# Design review: a nanobody against a Tsi6 domain-containing protein

The target is a Tsi6 domain-containing protein from Polyangiaceae, and the binder is a nanobody of 122 residues. Both are numbered sequentially along the chains shown.

Target sequence: MARPLIASREEFFRMLAETSAELDDLVKREPTHPCWRGIQEQLRAMTFWSAQGDPTPEQQGRINIGLIVVRELEPAETPELADLNSRLHLLNYAWRYWPPGK

Starting nanobody: QVQLVESGGGSAQPGGSLRLSCAVSGSTFYIIVMGWFRQAPGKQRELVARIFRGSSYMNYADSVKGRFTISRDNGWNTVYLQSNSLKPEDSAVYYCNVLGSSRESFQGEDYWGQGTQVTVSS

A model of the two together, with the target as the first chain:
């Protein structure tokens, strides 16, 4: 049975939008960072696909943000980056185990 | 093996306070986010509060904002919910929750405690 770590589609969309804006700022400030642009592209893809309905299995498989965080971004250097990494993980989790809670 | 043990539940009068605790043990993976959910009889489980790993970003249900505060210790061994100005509608079983990951489980795995009852008299 699904466990509602993100309680609703509305909560998912709100967190996705906030996190995407944060990534946009990071890409601007650190344009040569090896991970930010790739993560930005995946967040934008989730935004586009979820605006059209439930993601397909193929669309779910195209998102690997959790792997990027674990392999490349941990440990975080600041509390703010640690919070960002955690939100990225939670979004990835919700995407892979769609739909968000009830 | 990961175990979550809630404590601090019980009975309160309206306007009272309770402090819930959740002890996490047996973790061999990276904790991503911890939180509290609650479920009253006949209702869906709902988010109460969650705290992200950096501890500078939190979510609260609208119904508890300004009354409840989530926090944690430095080692992520315990997460707390300070529940003030309690109302009868806060009566529910409160569940602790953690989302964790590892290199072999990067999608994440969630864990839940057994729950602790909070009863606020009407």
């Amino acid at each position: 049975m699904a466990r509602p770590l993100i309680a609703s589609r509305e909560e998912f969309f709100r967190m996705l939008a906030e996190t995407s804006a944060e990534l946009d700022d990071l890409v601007k400030r650190e344009p040569t960072h090896p991970c930010w642009r790739g993560i930005q592209e995946q967040l934008r893809a989730m935004t586009f696909w979820s605006a059209q309905g439930d993601p397909t299995p193929e669309q779910q498989g195209r998102i690997n943000i959790g792997l990027i965080v674990v392999r490349e971004l941990e440990p975080a250097e600041t509390p703010e980056l640690a919070d960002l990494n955690s939100r990225l993980h939670l979004l990835n989790y919700a995407w892979r185990y769609w739909p968000p809670g009830k | 093996q990961v175990q979550l043990v809630e404590s601090g539940g019980g009975s309160a009068q309206p306007g009272g306070s309770l402090r819930l605790s959740c002890a996490v043990s047996g973790s061999t993976f990276y904790i991503i986010v911890m939180g509290w959910f609650r479920q009253a009889p006949g209702k869906q489980r709902e988010l109460v509060a969650r705290i992200f790993r950096g501890s500078s970003y939190m979510n609260y249900a609208d119904s508890v904002k300004g009354r409840f505060t989530i926090s944690r210790d430095n080692g992520w061994n315990t997460v707390y919910l300070q529940s003030n100005s309690l109302k009868p509608e806060d009566s529910a079983v409160y569940y602790c929750n953690v989302l964790g990951s590892s290199r072999e489980s990067f999608q994440g795995e969630d864990y839940w405690g057994q729950g602790t009852q909070v009863t606020v008299s009407s």

The structures here are computed models, and every change in binding is a model's forecast, not a laboratory observation.

The site combined a loop near the target's start (Arg3 to Ala7) with several helices. Leu5, Leu90 and Tyr93 formed a largely nonpolar patch, while Glu11, Glu18, Glu74 and Asp83 supplied negative charge. In the starting model, the nanobody's Arg50 paired with Glu11, its CDR2 backbone hydrogen-bonded to Asp83 and Ser86, and its Leu99 packed into the nonpolar patch. CDR3 reached toward Gly66, Leu67, Val70 and His89.

## 1. Arg50→His/Phe106→Lys

In the starting baseline, Arg50 formed a salt bridge with the target's Glu11, hydrogen-bonded to the backbone of Leu5 and packed against Leu90. Phe106 lay against Gly66 and Leu67. Under Arg50→His/Phe106→Lys, binding to the target was predicted to be far worse, and the baseline was kept. The model gave no reliable placement, so new contacts could not be read. Weaker charge pairing with Glu11 may have contributed, but the two mutations were not separated.

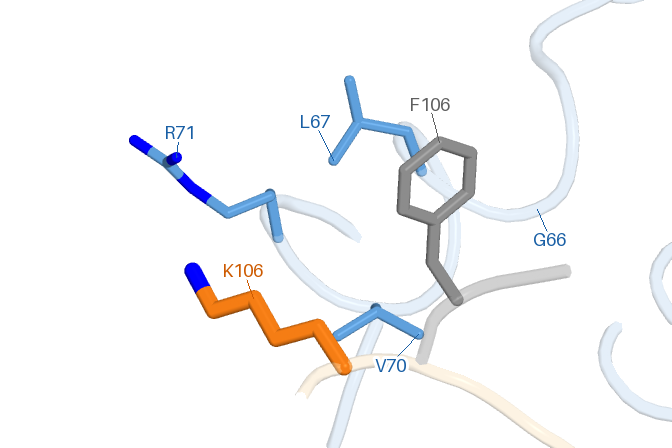
Phe106→Lys near the target's Gly66, Leu67, Val70 and Arg71, laid onto the earlier pose, with the old side chain gray, the new one orange and target residues blue. Only one of the repeated predictions is pictured each time, with dashes for its possible hydrogen bonds; the text goes by what most predictions agree on, which may be fewer bonds.

## 2. Tyr30→Asp/Gly54→Ala

Tyr30 hydrogen-bonded to and packed against the target's Glu74, while the backbone of Gly54 hydrogen-bonded to Asp83. Should the binder carry Tyr30→Asp/Gly54→Ala, its affinity for the target was predicted to fall, so the baseline stayed. Asp30 had no lasting target contact. Ala54 kept the Asp83 bond and added packing on Pro79. Placing a negative charge near Glu74 probably hurt, though the share due to Ala54 is unknown.

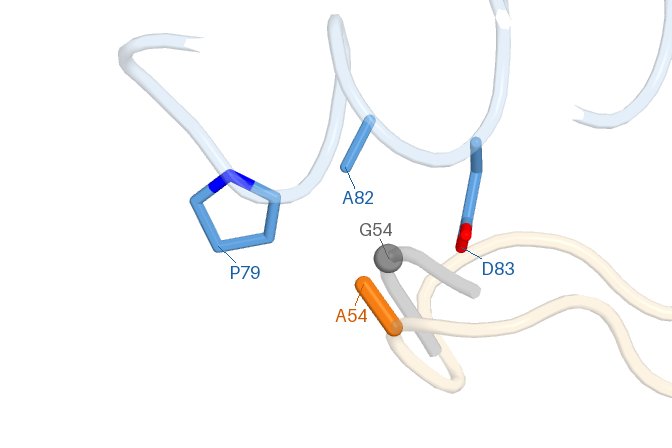
Gly54→Ala beside the target's Pro79, Ala82 and Asp83.

## 3. Ile32→Val/Phe52→Tyr

Ile32 packed on the target's Ser86 and His89, with a backbone hydrogen bond to Ser86. Phe52 packed on Asp83, Ser86, Arg87 and Leu90. When Ile32→Val/Phe52→Tyr was introduced into the baseline, binding was predicted to decline severely, and the mutant was dropped. No dependable pose emerged. The added hydroxyl of Tyr52 may have suited this packed position poorly, but the pairing leaves that open.

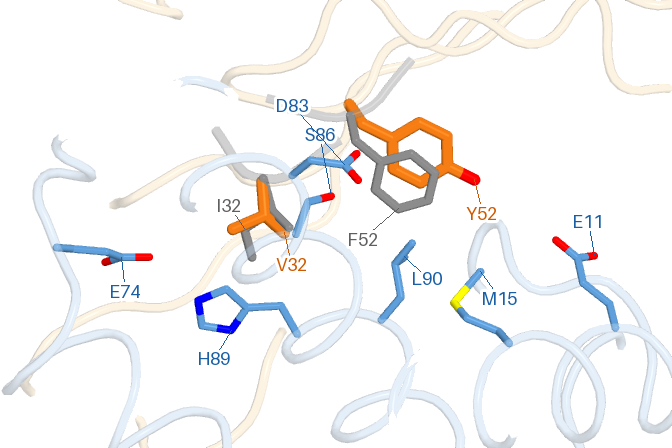
Ile32→Val and Phe52→Tyr among the target's Glu11, Met15, Glu74, Asp83, Ser86, His89 and Leu90.

## 4. Ser101→Asp/Phe106→Gly

Ser101 hydrogen-bonded to the target's His89, and Phe106 still packed on Gly66 and Leu67. It was Ser101→Asp/Phe106→Gly whose consequences were modelled next: binding was predicted to improve, and the mutant became the baseline. Asp101 kept the His89 hydrogen bond and also packed there. The backbone of Gly106 bonded to His89 and Asn92, while Gln107 exchanged a hydrogen bond with Asn92 for one with Arg96. Removing the bulky Phe side chain may have let the loop sit closer, but the credit cannot be divided.

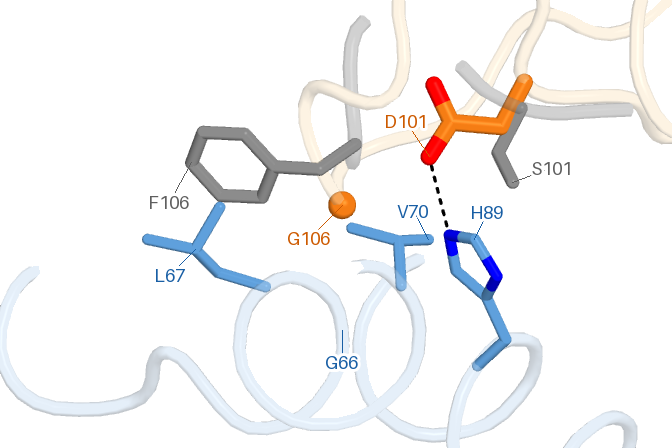
Ser101→Asp and Phe106→Gly near the target's Gly66, Leu67, Val70 and His89.

## 5. Gly54→Arg/Gly106→Tyr

Both glycines touched the target through their backbones, Gly54 at Asp83 and Gly106 at His89 and Asn92. Under Gly54→Arg/Gly106→Tyr, binding to the target was predicted to be far worse, and the baseline was retained. The modelled pose was too uncertain to interpret. Two large side chains had replaced none, so crowding is a reasonable suspicion at either position.

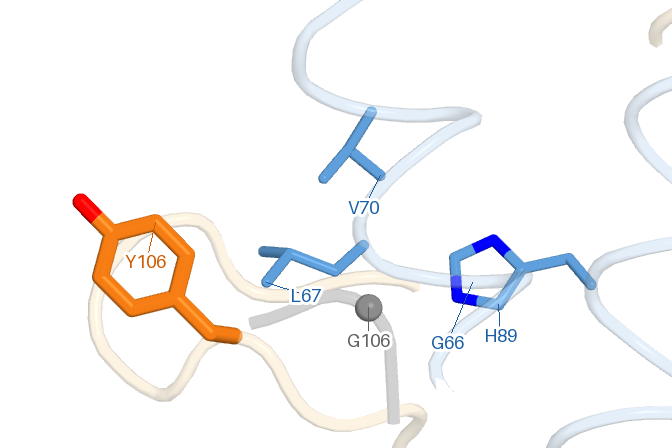
Gly106→Tyr, laid onto the earlier pose, near the target's Gly66, Leu67, Val70 and His89.

## 6. Tyr57→Trp/Gly106→Tyr

Tyr57 hydrogen-bonded to the target's Glu18, packed on Glu18, Asp83 and Arg87, and made a backbone hydrogen bond to Asp83. Gly106 had its backbone bonds to His89 and Asn92. Should the binder carry Tyr57→Trp/Gly106→Tyr, its affinity was predicted to fall sharply, and the baseline did not change. Trp57 kept its Asp83 and Arg87 contacts but lost Glu18. Tyr106 packed on Leu67, Val70 and Arg71, yet lost the Asn92 bond. The missing Glu18 hydrogen bond is one plausible cost, and bulk at 106 is another.

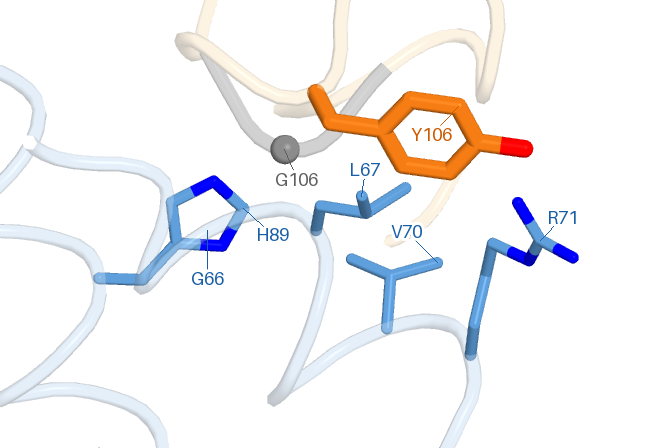
Gly106→Tyr against the target's Gly66, Leu67, Val70, Arg71 and His89.

## 7. Arg50→Lys/Gly106→Asn

Arg50 still bridged to the target's Glu11 and hydrogen-bonded to the backbone of Leu5; Gly106 held His89 and Asn92 through its backbone. When Arg50→Lys/Gly106→Asn was introduced into the baseline, binding was predicted to decline severely, so it was not adopted. No trustworthy contacts were available. Lys keeps the positive charge but has fewer hydrogen-bonding groups than Arg, which may matter where one side chain serves two partners. Asn106 could equally be responsible.

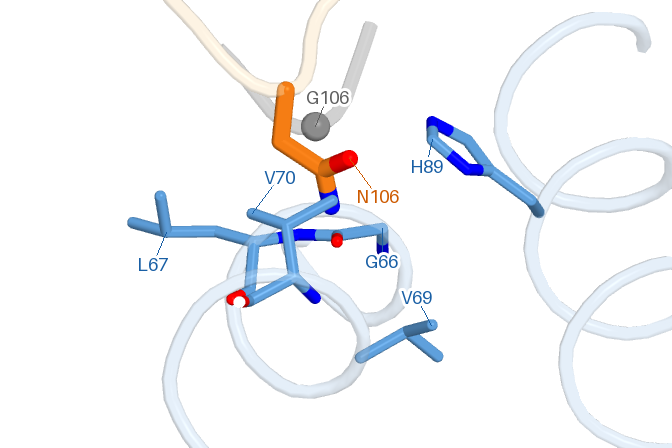
Gly106→Asn, laid onto the earlier pose, near the target's Gly66, Leu67, Val69, Val70 and His89.

## 8. Ser56→Asp/Gly108→Asp

Ser56 hydrogen-bonded to the target's Asp83 through both backbone and side chain, while Gly108 only grazed His89 and Tyr93. It was Ser56→Asp/Gly108→Asp whose consequences came next: binding was predicted to worsen greatly, and the baseline stood. The model could not place the mutant with confidence. Repulsion between Asp56 and the target's Asp83 is a likely contributor, although Gly108→Asp was never tested alone.

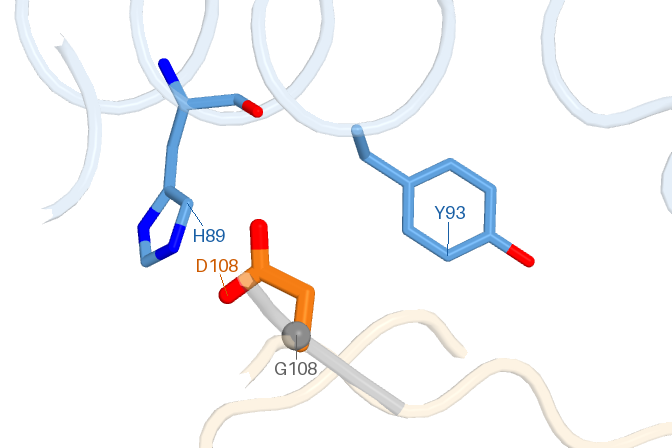
Gly108→Asp, laid onto the earlier pose, near the target's His89 and Tyr93.

## 9. Leu99→Phe

Leu99 packed on the target's Leu5, Leu90 and Tyr93. Under Leu99→Phe, binding to the target was predicted to be worse, and Leu99 remained in the baseline. Phe99 kept all three contacts and added His89, but the nanobody's Asp110 no longer packed on Tyr93. The larger ring may have displaced its neighbor, so more contact at one residue was not a net gain.

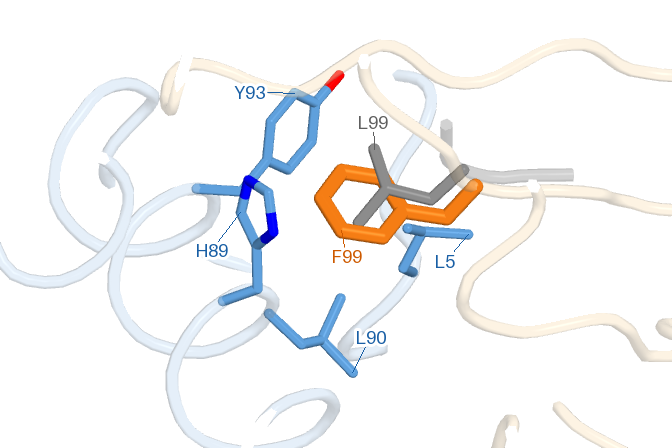
Leu99→Phe among the target's Leu5, His89, Leu90 and Tyr93.

## 10. Gly106→Val

This mutation tested position 106 alone, where Gly106 made backbone hydrogen bonds to the target's His89 and Asn92. Should the binder carry Gly106→Val, its affinity was predicted to fall sharply, and glycine was kept. Val106 packed on Leu67 and Val70, but both backbone bonds vanished, as did Asp101's bond to His89 and Gln107's to Arg96. The added bulk probably disturbed the surrounding loop.

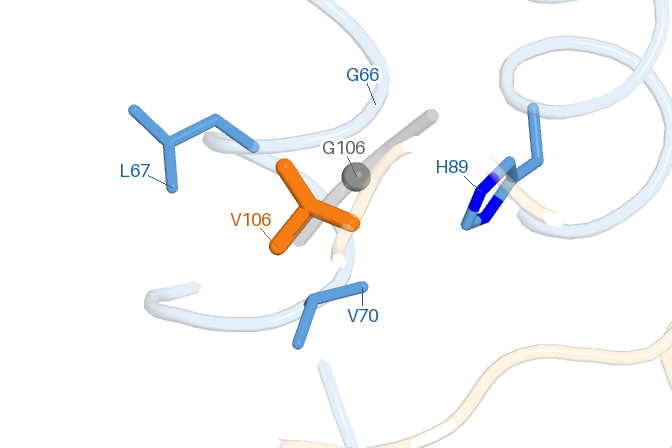
Gly106→Val near the target's Gly66, Leu67, Val70 and His89.

## 11. Leu99→Glu

Leu99 was again the residue replaced, with its packing on the target's Leu5, Leu90 and Tyr93. When Leu99→Glu was introduced into the baseline, binding was predicted to decline severely, and the baseline was unchanged. No credible pose was returned. A charged side chain is a poor match for this largely nonpolar patch, which is the likely reason.

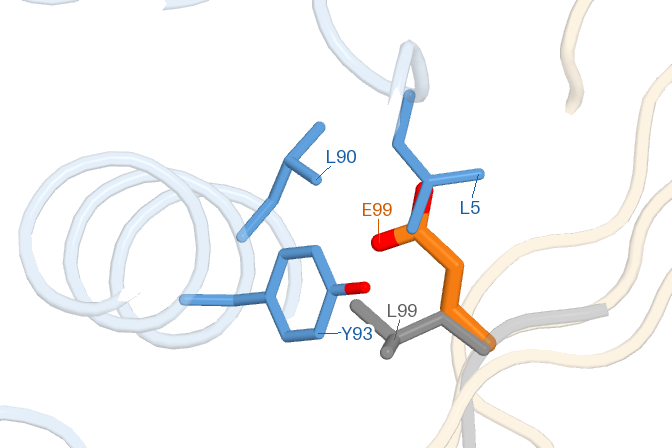
Leu99→Glu, laid onto the earlier pose, near the target's Leu5, Leu90 and Tyr93.

## 12. Asp101→Val

Asp101 hydrogen-bonded to and packed against the target's His89. It was Asp101→Val whose consequences were modelled here: binding was predicted to improve, and Val101 entered the baseline. It still packed on His89, and the nanobody's Arg45 gained packing on Arg3. Yet the Gly106 backbone bonds to His89 and Asn92 were lost, along with Gln107's bond to Arg96. The contact list does not explain the gain; relief from burying a charge is one possibility.

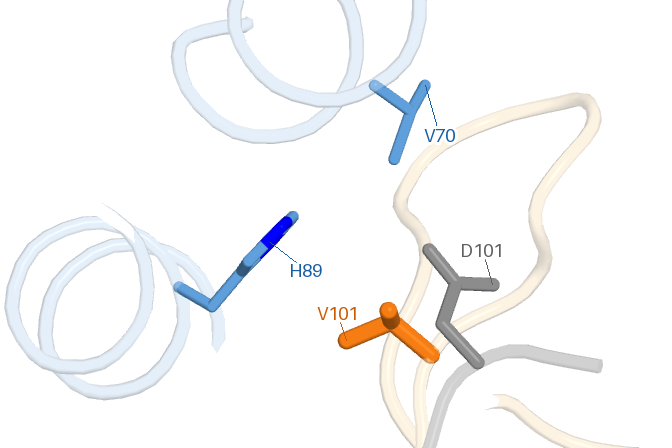
Asp101→Val beside the target's Val70 and His89.

## 13. Ser105→Thr

Ser105 sat at the margin of the interface, only brushing the target's Gly66, Leu67 and Val70. Under Ser105→Thr, binding to the target was predicted to be worse, and Ser105 was retained. Thr105 made the same marginal contacts, while the nanobody's Trp112 lost its packing on Leu5. The extra methyl group may have shifted the loop slightly, but the contacts offer no firm explanation.

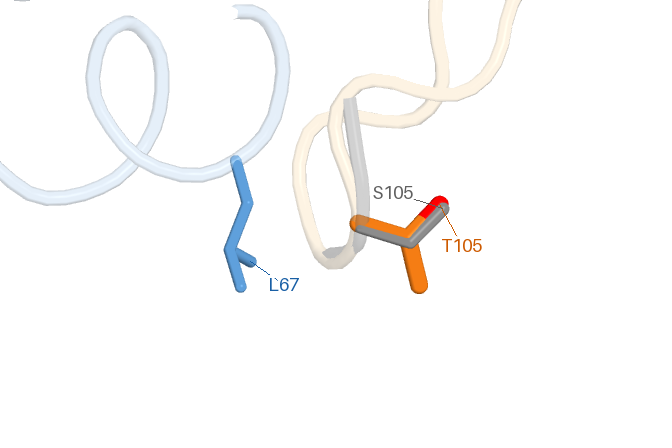
Ser105→Thr near the target's Leu67.

## 14. Ile32→Val/Asp110→Pro

Ile32 packed on the target's Ser86 and His89 and made a backbone hydrogen bond to Ser86. Asp110 packed on Leu5 and Tyr93 and hydrogen-bonded to Tyr93. Should the binder carry Ile32→Val/Asp110→Pro, its affinity was predicted to rise, and both mutations joined the baseline. Val32 preserved every contact of Ile32. Pro110 kept the packing but gave up the hydrogen bond, and Tyr30 regained packing on Glu74. A nonpolar residue may suit the Leu5 and Tyr93 surface better, though neither mutation was isolated.

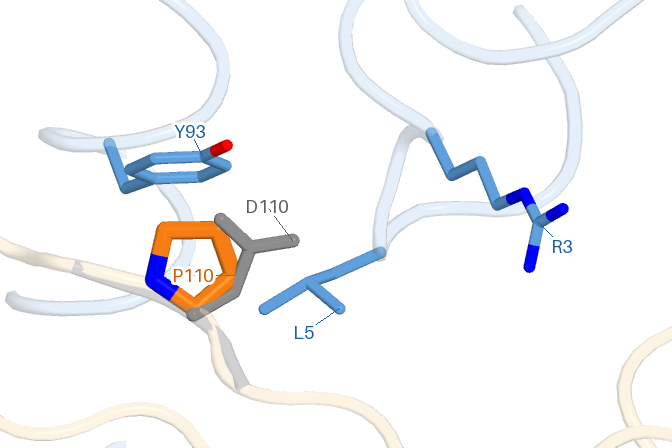
Asp110→Pro near the target's Arg3, Leu5 and Tyr93.

## 15. Gly54→His/Ser56→Gly

Gly54 made a backbone hydrogen bond to the target's Asp83, and Ser56 reached the same residue through both backbone and side chain. When Gly54→His/Ser56→Gly was introduced into the baseline, binding was predicted to decline severely, and the mutant was set aside. Its interface could not be modelled reliably. Gly56 has no side chain with which to replace the serine's hydrogen bond, while His54 added bulk; either could have contributed.

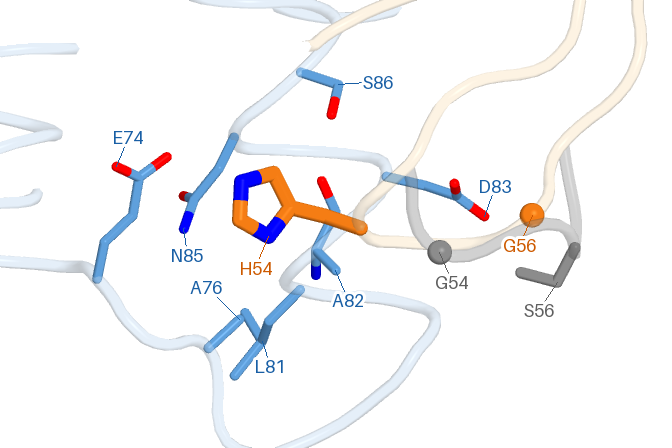
Gly54→His and Ser56→Gly, laid onto the earlier pose, near the target's Glu74, Ala76, Leu81, Ala82, Asp83, Asn85 and Ser86.

## 16. Val32→Ala/Leu99→His

Val32 packed on the target's Ser86 and His89, with its backbone bonded to Ser86; Leu99 packed on Leu5, Leu90 and Tyr93. It was Val32→Ala/Leu99→His whose consequences followed: binding was predicted to worsen, and the baseline held. Both new residues kept the listed contacts, and the nanobody's Val33 gained packing on Leu5 and Leu90. However, Arg50 lost Leu90, and Pro110 and Trp112 lost Leu5. The polar His99 was probably less suited to the nonpolar patch, but Ala32 may also have mattered.

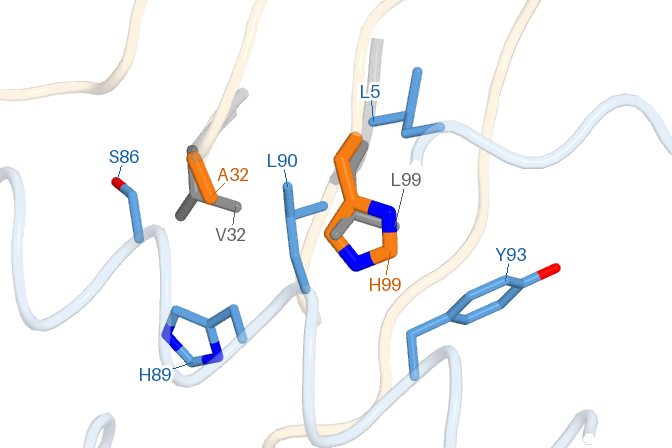
Val32→Ala and Leu99→His among the target's Leu5, Ser86, His89, Leu90 and Tyr93.

## 17. Phe52→Ile/Gly54→Ala

Phe52 packed on the target's Asp83, Ser86, Arg87 and Leu90, next to the Gly54 backbone bond to Asp83. Under Phe52→Ile/Gly54→Ala, binding to the target was predicted to be far worse, and the baseline remained. Ile52 touched only Ser86. Ala54 packed on Ala82 but lost the Asp83 bond, and the backbone bonds of Val32 and Arg53 to Ser86 also disappeared. Losing the broad aromatic ring probably reduced packing, although Ala54 was changed too.

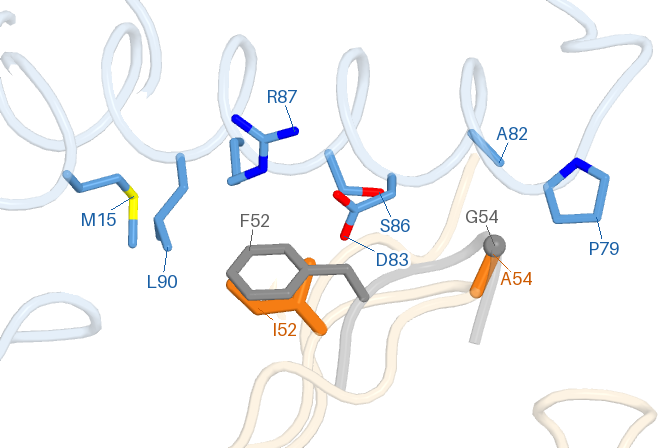
Phe52→Ile and Gly54→Ala near the target's Met15, Pro79, Ala82, Asp83, Ser86, Arg87 and Leu90.

## 18. Arg103→Leu

Arg103 made only slight contact with the target's Val70. Should the binder carry Arg103→Leu, its affinity was predicted to hold about steady, and Arg103 stayed in the baseline. Leu103 packed on Val70, and Tyr30 gained a hydrogen bond to Glu74. These additions brought no clear predicted benefit, and the contacts do not show why.

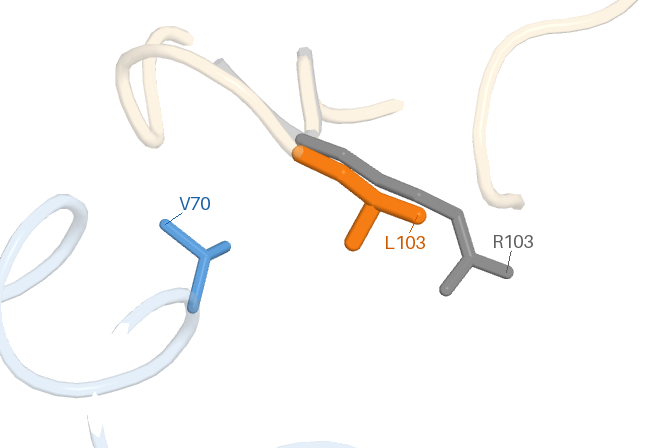
Arg103→Leu beside the target's Val70.

## The final design

The last baseline was the best design overall. It carried Ile32→Val, Ser101→Val (by way of Asp), Phe106→Gly and Asp110→Pro, and its binding was predicted to be far better than the starting nanobody's.

Final nanobody: QVQLVESGGGSAQPGGSLRLSCAVSGSTFYIVVMGWFRQAPGKQRELVARIFRGSSYMNYADSVKGRFTISRDNGWNTVYLQSNSLKPEDSAVYYCNVLGVSRESGQGEPYWGQGTQVTVSS

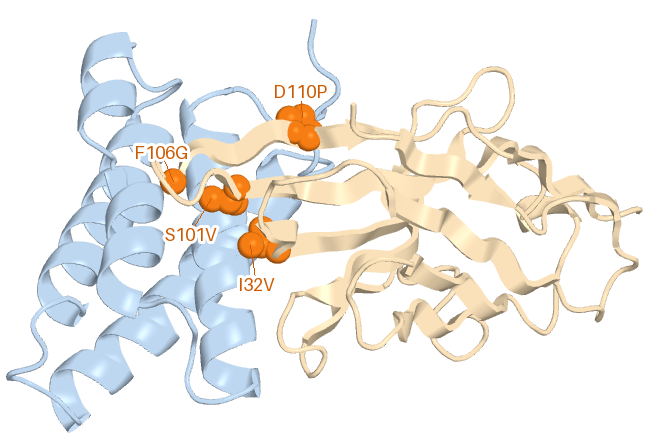
The whole final complex, with the target pale blue, the binder pale orange and the side chains that differ from the start shown as orange spheres.

## What this target wants from a binder

The predictions favor a medium-sized, nonpolar side chain at position 99, against the target's Leu5, Leu90 and Tyr93. Leu outperformed Phe and Glu in single mutations, and His also fared worse, though alongside another change. Nearby, Val101 against His89 was favored over Asp, and Pro110 came in with a better pair.

Position 106 favored glycine. Val alone was strongly disfavored, and every mutant carrying Lys, Tyr or Asn there did badly, though each had a second mutation. Its backbone hydrogen bonds are not the whole explanation, since they were lost when Val101 improved the prediction.

In CDR2, the safest course is to keep Arg50 for Glu11 and Leu5, Phe52 for broad packing around Ser86 and Leu90, Gly54 and Ser56 for Asp83, and Tyr57 for Glu18. Replacements at all five were predicted to be harmful, but always in pairs, so the cost of each alone remains uncertain. Position 32 accepted Val in a favorable pair, which suggests that a small nonpolar residue is enough beside Ser86 and His89.

What to avoid follows from the same results: negative charge facing Glu74 or Asp83, charge in the Leu5, Leu90 and Tyr93 patch, and bulk at position 106. Extra contacts alone are a poor guide, as Phe99 and Leu103 both showed.